Side-chain changes in a minibinder against zebrafish ribosomal protein uL2

A loop leucine, offering both its side chain and its backbone to the binder, marked the site on the target, large ribosomal subunit protein uL2 from Danio rerio. The binder was a 63-residue helical miniprotein. All structures and outcomes here came from computational prediction, and real binding may differ.

Target sequence: GRVIRGQRKGAGSVFKAHVKHRKGAAKLRHIDFAERHGYIKGIVKDIIHDPGRGAPLAKVMFRDPYRFKKRTELFIAAEGIHTGQFIYCGKKAQLNIGNVLPVGTMPEGTIVCCLEEKPGDRGKLARASGNYATVISHNPETKKSRVKLPSGSKKVISSANRAVVGVVAGGGRIDKPILKAGRAYHKYKAKRNCWPRVRGVAMNPVEHPFGGGNHQHIGKPSTIRRDAPAGRKVGLIAARRTGRLRGTKTVQDKEN

Starting binder sequence: DEALERALQVLFRLLRALVRNLRRTDSPEERRQYRRWIRQVERQIFEVIRELIRRAAERAAQQ

Here is the predicted structure of the unmutated complex.
């Protein structure tokens, strides 16, 4: 059979991301003495759209603590910030929406975004529009904090990891149906070549392992071993079971 | 504005968490810290509400 679409994506070529008009990497400031021991003040100069991202970005200008110059950082905007607002970054920053603080300095229950996974990695988690993590608990003896991620997973991280207080702006984006192929076209044009997506069961057998037959169906077990060869490794790769793992979900306390 | 209302929801969630934590701790030092955090959040809530009122007044004046 032919090489399937998934095998072709690894080489890049027409599947490379459309990054020409992106505004830059959105990262927290490089951690420094000012953030570790006090705070540094910045001003939001502009809130901009970054192509391919649902969340708006904020250009925040800071005075360089070591040189006579100003530095602009590109942050993912928290919901509720505006142009002209002061943003404070550091250990001694107040608990205000948009400020960047170590999670260890925050009370339990704090809602955060742009959370660092490792100290100083400049923000990796809870970055998509409308997403947030929640600070669950602290262990001062080990200097670790427990957080709830947007996926619902709980993770133990260093209390020194920084996060932005608040929820990523641009929430509600997924609640609005796209309705038209034209809107989907423009949505994915800004991202990469991945639309429209043809289902494997609608293909001929030469094109995809699920292809063929008189009816659109997989025609074999949907699960596949992890060590299956390229071109065959489709469906539920290395599934330990199928179906719901935990039955009915429990109601979550949104105040937590 | 819808963005301000979302920010207000986040602030109320945070305030409720702080009040709950204040009720659960007996340490005088921790209680003082929770009261400081509550005041910080309350100031933010007041500022958002004031802005919403200002915008509502502007819309009424345009009629």
């Amino acid at each position: 059979g032919r090489v399937i679409r998934g095998q072709r994506k690894g080489a890049g070529s027409v599947f490379k991301a459309h990054v020409k008009h992106r505004k830059g990497a959105a990262k927290l400031r490089h951690i420094d003495f000012a953030e570790r021991h006090g705070y540094i003040k910045g001003i939001v100069k502009d809130i901009i759209h970054d192509p391919g991202r649902g969340a708006p970005l904020a250009k925040v200008m800071f005075r360089d603590p070591y040189r006579f110059k100003k530095r602009t950082e590109l942050f993912i905007a928290a919901e509720g910030i505006h142009t002209g607002q002061f943003i404070y970054c550091g250990k001694k920053a107040q608990l205000n929406i948009g400020n960047v603080l170590p999670v260890g300095t925050m009370p339990e229950g704090t809602i955060v975004c742009c959370l660092e996974e490792k100290p100083g990695d400049r923000g990796k988690l809870a970055r998509a529009s409308g997403n947030y993590a929640t600070v669950i608990s602290h262990n001062p003896e080990t200097k670790k904090s427990r957080v709830k991620l947007p996926s619902g997973s709980k993770k133990v991280i260093s209390s020194a990891n920084r996060a932005v207080v608040g929820v990523v702006a641009g929430g509600g984006r997924i609640d609005k149906p796209i309705l038209k192929a034209g809107r989907a076209y423009h949505k994915y044009k800004a991202k990469r070549n991945c639309w429209p997506r043809v289902r494997g069961v609608a293909m001929n057998p030469v094109e995809h392992p699920f292809g063929g037959g008189n009816h659109q169906h997989i025609g074999k077990p949907s699960t596949i071993r992890r060590d299956a060869p390229a071109g065959r490794k489709v469906g539920l790769i290395a599934a330990r079971r199928t179906g719901r793992l935990r039955g009915t979900k429990t109601v979550q306390d949104k105040e937590n | 504005d819808e963005a301000l209302e979302r920010a207000l929801q986040v602030l109320f969630r945070l305030l409720r968490a702080l009040v709950r934590n204040l009720r659960r701790t007996d340490s005088p030092e921790e209680r003082r810290q929770y009261r400081r955090w509550i005041r910080q959040v309350e100031r933010q809530i007041f500022e958002v509400i004031r802005e919403l009122i200002r915008r509502a007044a502007e819309r009424a004046a345009q009629q």

In the starting design, binder helix 1 laid V10, L11, L14 and L18 along a nonpolar patch of the target that included that leucine, L95, with I97, P107 and V167. From helix 2, W37 covered target L95 and P107, while Q40 and Q44 hydrogen-bonded to the loop carrying L95. Each trial modified the current lead, initially this design.

Trial 1, L14Y+Q40F written as L14→Y + Q40→F, sharply decreased predicted affinity. Binder L14 had rested against target L95 and T110, and Q40 had bonded to the L95 backbone. The variant could not be placed reliably. Tyrosine may have been too bulky, and phenylalanine cannot make that bond, but the effects were not separated.

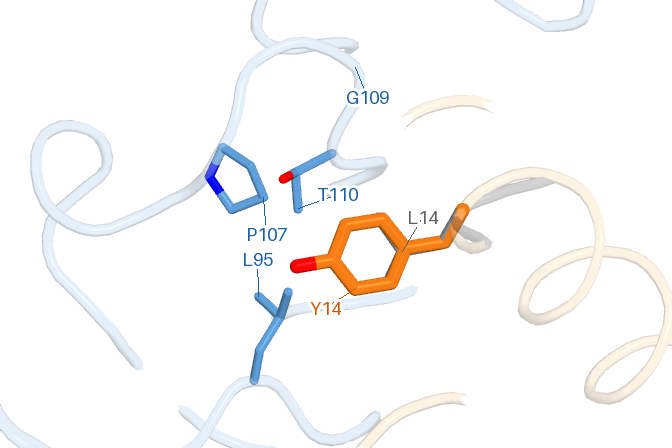
L14→Y laid onto the earlier pose near target L95, P107 and T110, with the old side chain gray, the new one orange and target residues blue. Each close-up shows one of several predicted models, with close polar atoms joined by dashes; the description keeps to bonds found in a majority of the models.

In trial 2, A3→S increased predicted affinity and became the current lead. The alanine, near the start of helix 1, had only grazed target E79, whereas serine hydrogen-bonded to it. A small hydroxyl evidently suited this acidic edge, adding a polar contact with little bulk.

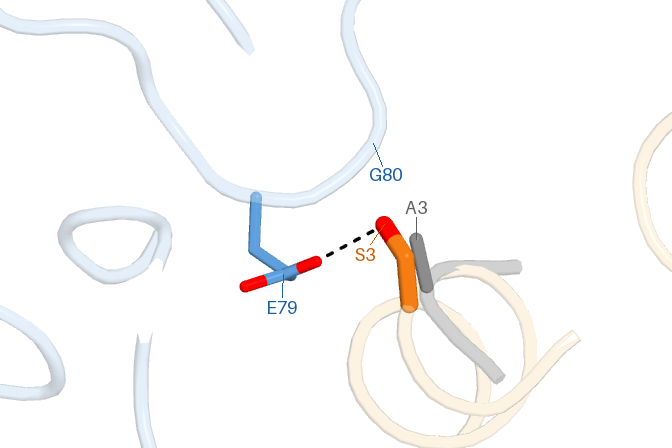
A3→S beside target E79 and G80.

Trial 3 tested R6→K + V10→M, and predicted affinity fell steeply. Binder K6 stayed against target E79 and bonded to the G171 backbone, but lacked arginine's salt bridge. M10 kept valine's contacts with target I97 and I111 but lost V167. Farther along, binder L14 and A17 left target T110 and G109, suggesting that the helix had shifted. The pair was dropped.

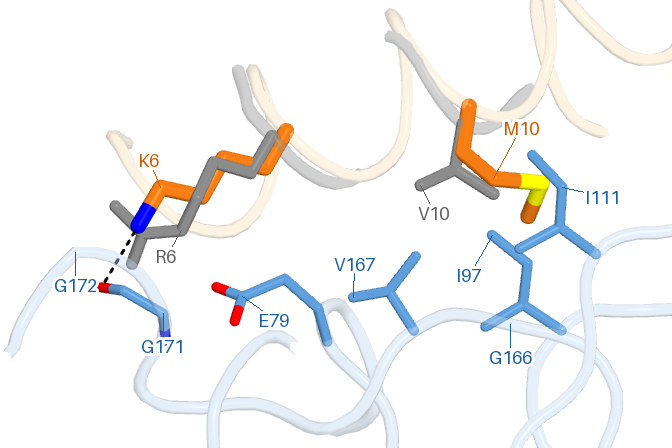
R6→K + V10→M among target E79, I97, I111, V167 and G171.

With A7→Q + R16→Y in trial 4, predicted affinity decreased. Binder Q7 sat more firmly on target E79 and G80 than alanine had, and neither residue at position 16 held a steady contact. Some nonpolar contacts appeared elsewhere, but binder Q40 and Q44 lost their bonds to the target backbone, which may have outweighed the gains. Neither change was kept.

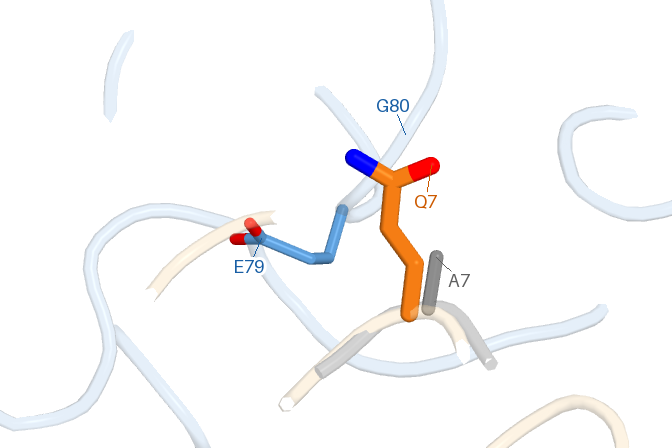
A7→Q next to target E79 and G80.

Trial 5, L18→D, caused a large decrease in predicted affinity. The binder's leucine had lain against target P107, and with aspartate no dependable binding arrangement emerged. A short, charged side chain was probably a poor partner for the nonpolar proline ring.

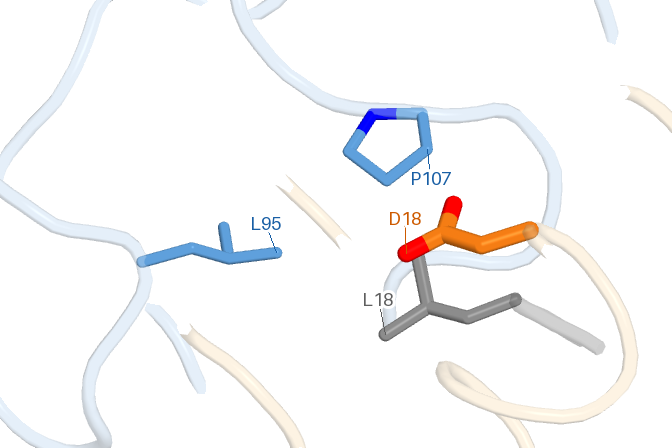
L18→D with target L95 and P107.

Trial 6 combined D1→S + A7→M and increased predicted affinity, giving a new current lead. Binder position 1 had no steady target contact before or after. Methionine settled onto target G80 and I97, which alanine had scarcely reached. This nonpolar reach, which Q7 had not extended to I97, was the likelier explanation, although it was not tested alone.

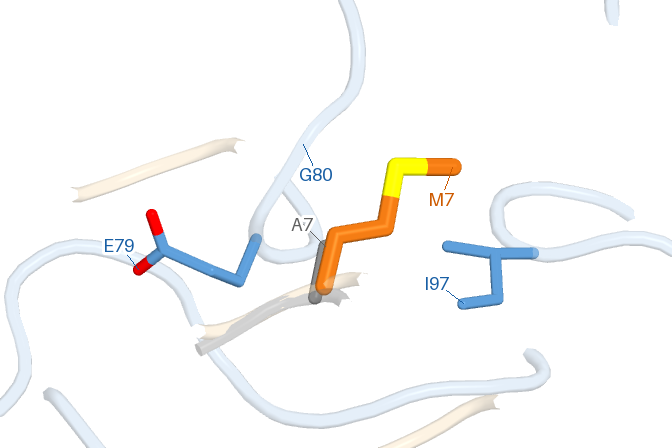
A7→M beside target E79, G80 and I97.

In trial 7, W37→F left predicted affinity about the same. Phenylalanine covered target L95 and P107 as tryptophan had, and nearby binder Y34 also met P107. A smaller aromatic ring apparently sufficed, but the current lead retained W37.

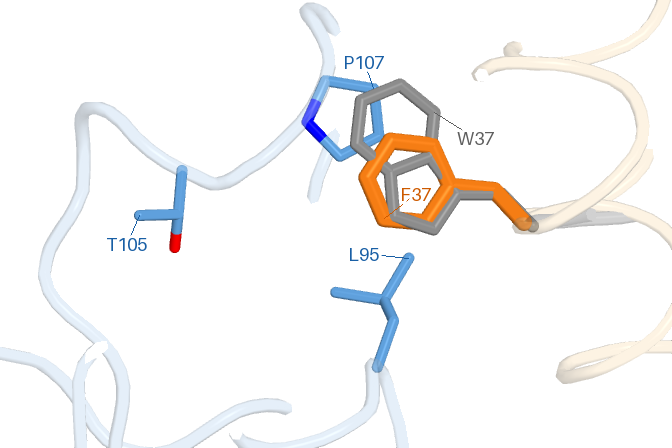
W37→F near target L95, T105 and P107.

Predicted affinity dropped greatly with R13→G in trial 8. The binder's arginine had leaned on target I111 and Y132 and hydrogen-bonded to the latter, and glycine kept none of this. Glycine also tends to destabilize helices, which may have added to the cost.

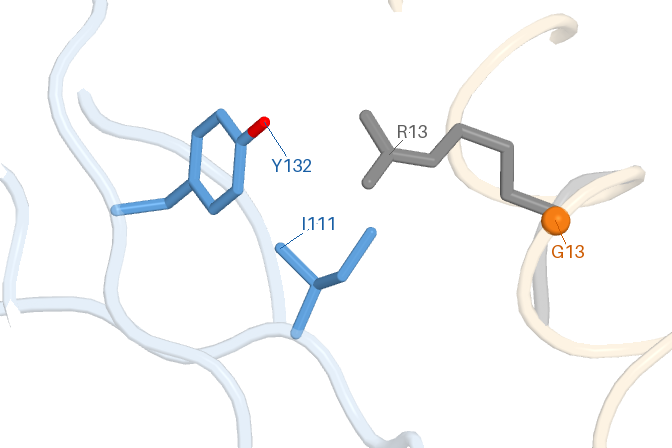
R13→G opposite target I111 and Y132.

Trial 9, L11→E, strongly decreased predicted affinity. Glutamate still touched target I97, but put a charge where leucine had offered a nonpolar surface. Despite some new contacts along helix 1, binder Q40 and Q44 lost their bonds to the target L95 backbone, and Q44 its bond to N96. The charge seemed to unsettle this neighbouring network.

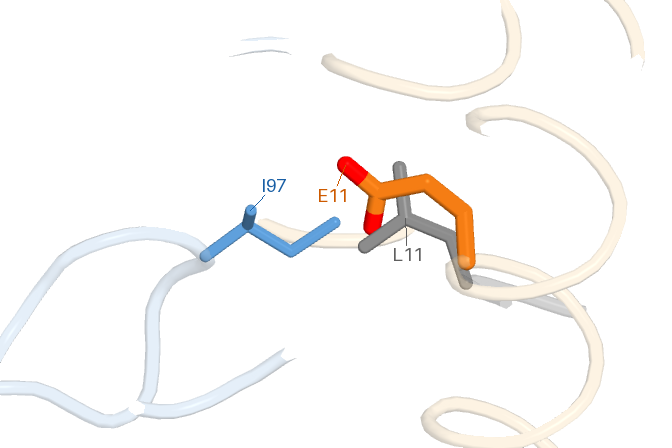
L11→E against target I97.

R16→L, in trial 10, decreased predicted affinity. The binder's arginine had merely brushed target N256, and leucine made no steady contact, so the contacts did little to explain the result. It did raise the possibility that replacing R16 had also contributed in trial 4.

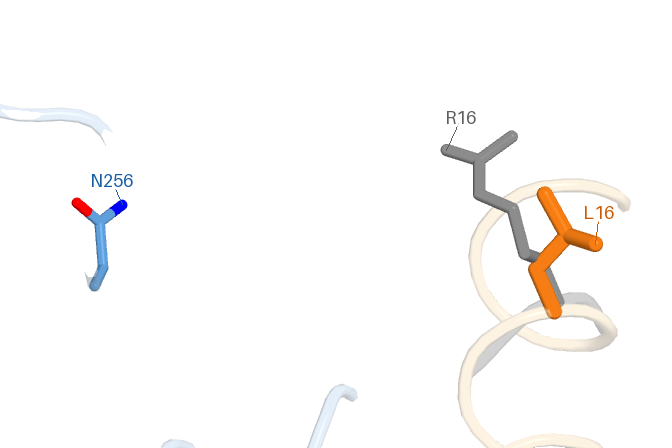
R16→L near target N256.

Trial 11 introduced N21→H + Q44→H, with a large decrease in predicted affinity. Binder N21 had bonded to the backbone of target E108, and Q44 to N96 and the backbone of L95 and I97. The variant's position on the target was uncertain. Histidine rings may have been unable to reproduce the amides' bonding geometry at one or both positions.

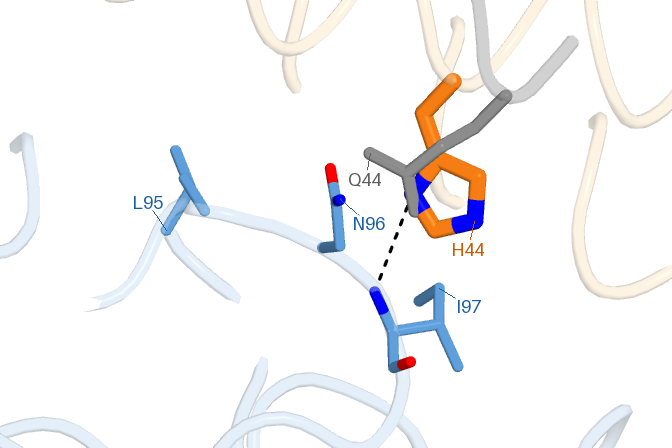
Q44→H beside target L95, N96 and I97.

In trial 12, Q40→E lowered predicted affinity substantially. Binder Q40 had lain along target Q94 and bonded to the L95 backbone, whereas glutamate only skimmed N96. Binder Q44 lost its backbone bonds too. Glutamate has nearly the same shape but cannot donate a hydrogen bond when charged, so the amide probably helped hold helix 2 against this loop.

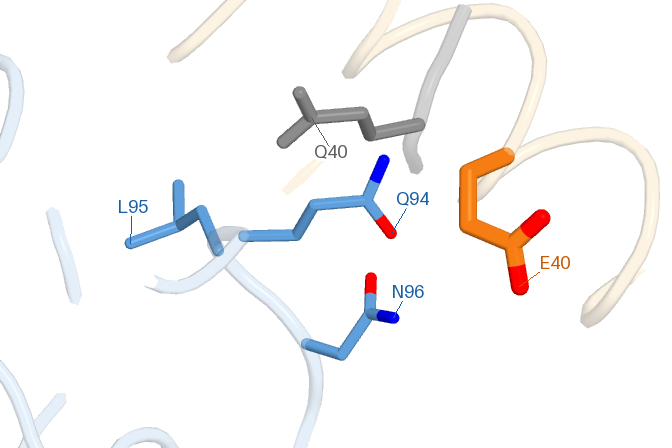
Q40→E with target Q94, L95 and N96.

Trial 13, R13→K + L14→M, increased predicted affinity, and both changes entered the current lead. Binder K13 preserved the contact with target I111 and the hydrogen bond to Y132, and added a salt bridge to E255. Where L14 had touched only target T110 in the preceding lead, the flexible methionine also reached L95, I111 and V165. Either or both could have supplied the gain.

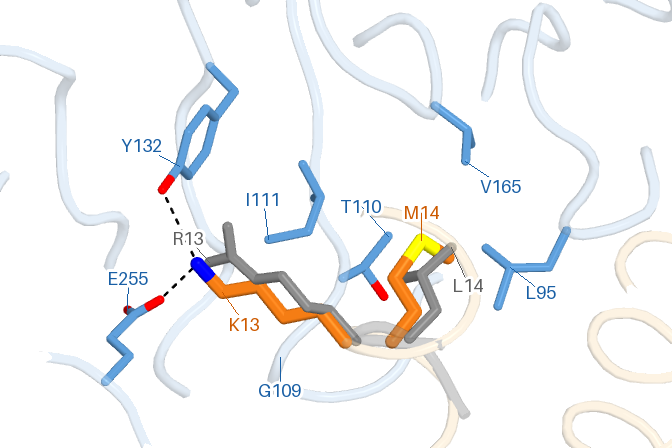
R13→K + L14→M among target L95, T110, I111, Y132, V165 and E255.

A large decrease in predicted affinity followed W37→T in trial 14. The binder's tryptophan had spanned target L95 and P107, and the threonine variant found no credible placement. Since phenylalanine had been tolerated, the position appeared to need a broad nonpolar face, which small, polar threonine lacks.

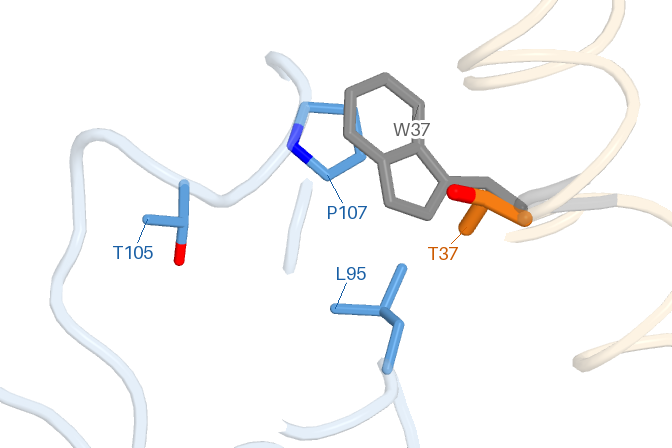
W37→T laid onto the earlier pose near target L95, T105 and P107.

Trial 15 paired M14→I + Q44→L, and predicted affinity decreased markedly. Binder M14 had nestled among target L95, T110, I111 and V165, and Q44 had bonded to the adjoining loop. No trustworthy complex was obtained. Leucine cannot form glutamine's side-chain hydrogen bonds, and isoleucine, branched close to the backbone, may have fitted poorly, though neither was tested alone.

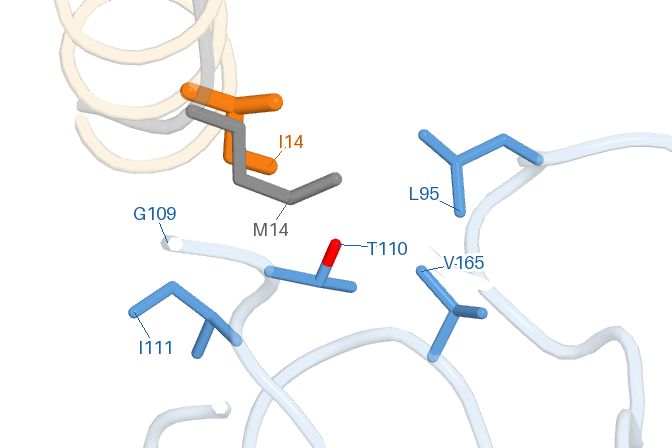
M14→I laid onto the earlier pose among target L95, T110, I111 and V165.

In trial 16, R6→H + R24→M made no appreciable difference to predicted affinity. Binder H6 remained against target E79 without arginine's salt bridge, and M24 gave up the salt bridge to target E108. These peripheral ion pairs seemed dispensable, which cast suspicion on V10→M in trial 3 without isolating it. The current lead was unchanged.

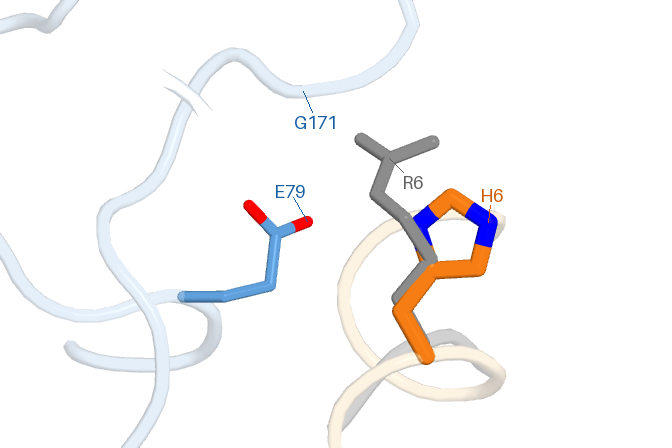
R6→H beside target E79 and G171.

The best design overall came from trial 13 and carried D1→S + A3→S + A7→M + R13→K + L14→M. Its predicted affinity was far higher than that of the start, and its interface was modelled with confidence.

Final binder sequence: SESLERMLQVLFKMLRALVRNLRRTDSPEERRQYRRWIRQVERQIFEVIRELIRRAAERAAQQ

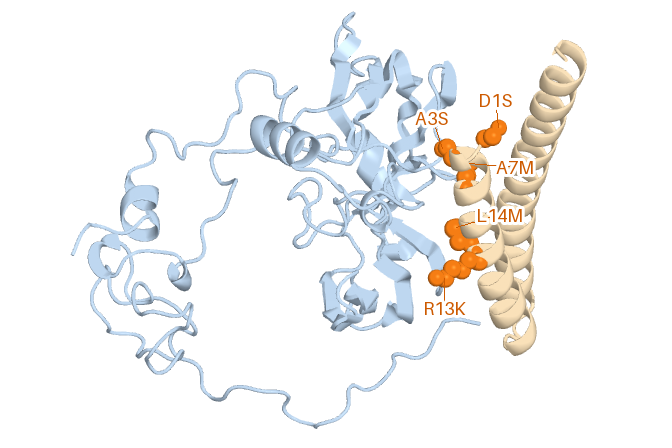
The final complex, with the target pale blue, the binder pale orange and side chains that differ from the start as orange spheres.

Against this target, the predictions favored a nonpolar binder face over L95, I97, P107, I111, V165 and V167. On the binder, that meant leucine at 11 and 18, an aromatic ring at 37 and, on the evidence of paired changes, methionine at 7 and 14 and valine at 10. They also favored glutamines at 40 and 44 to bond with the target's L95 loop, with asparagine retained at 21 against the E108 backbone. At the rim, the preferred residues were serine at 3 facing target E79, a long basic side chain at 13 reaching target Y132, and arginine at 16 for unclear reasons, while the salt bridges from 6 and 24 appeared optional. The predictions argued against acidic residues at 11, 18 or 40, glycine at 13 and a small polar residue at 37, and, less conclusively, against tyrosine or isoleucine at 14 and replacement of the amides at 21 and 44.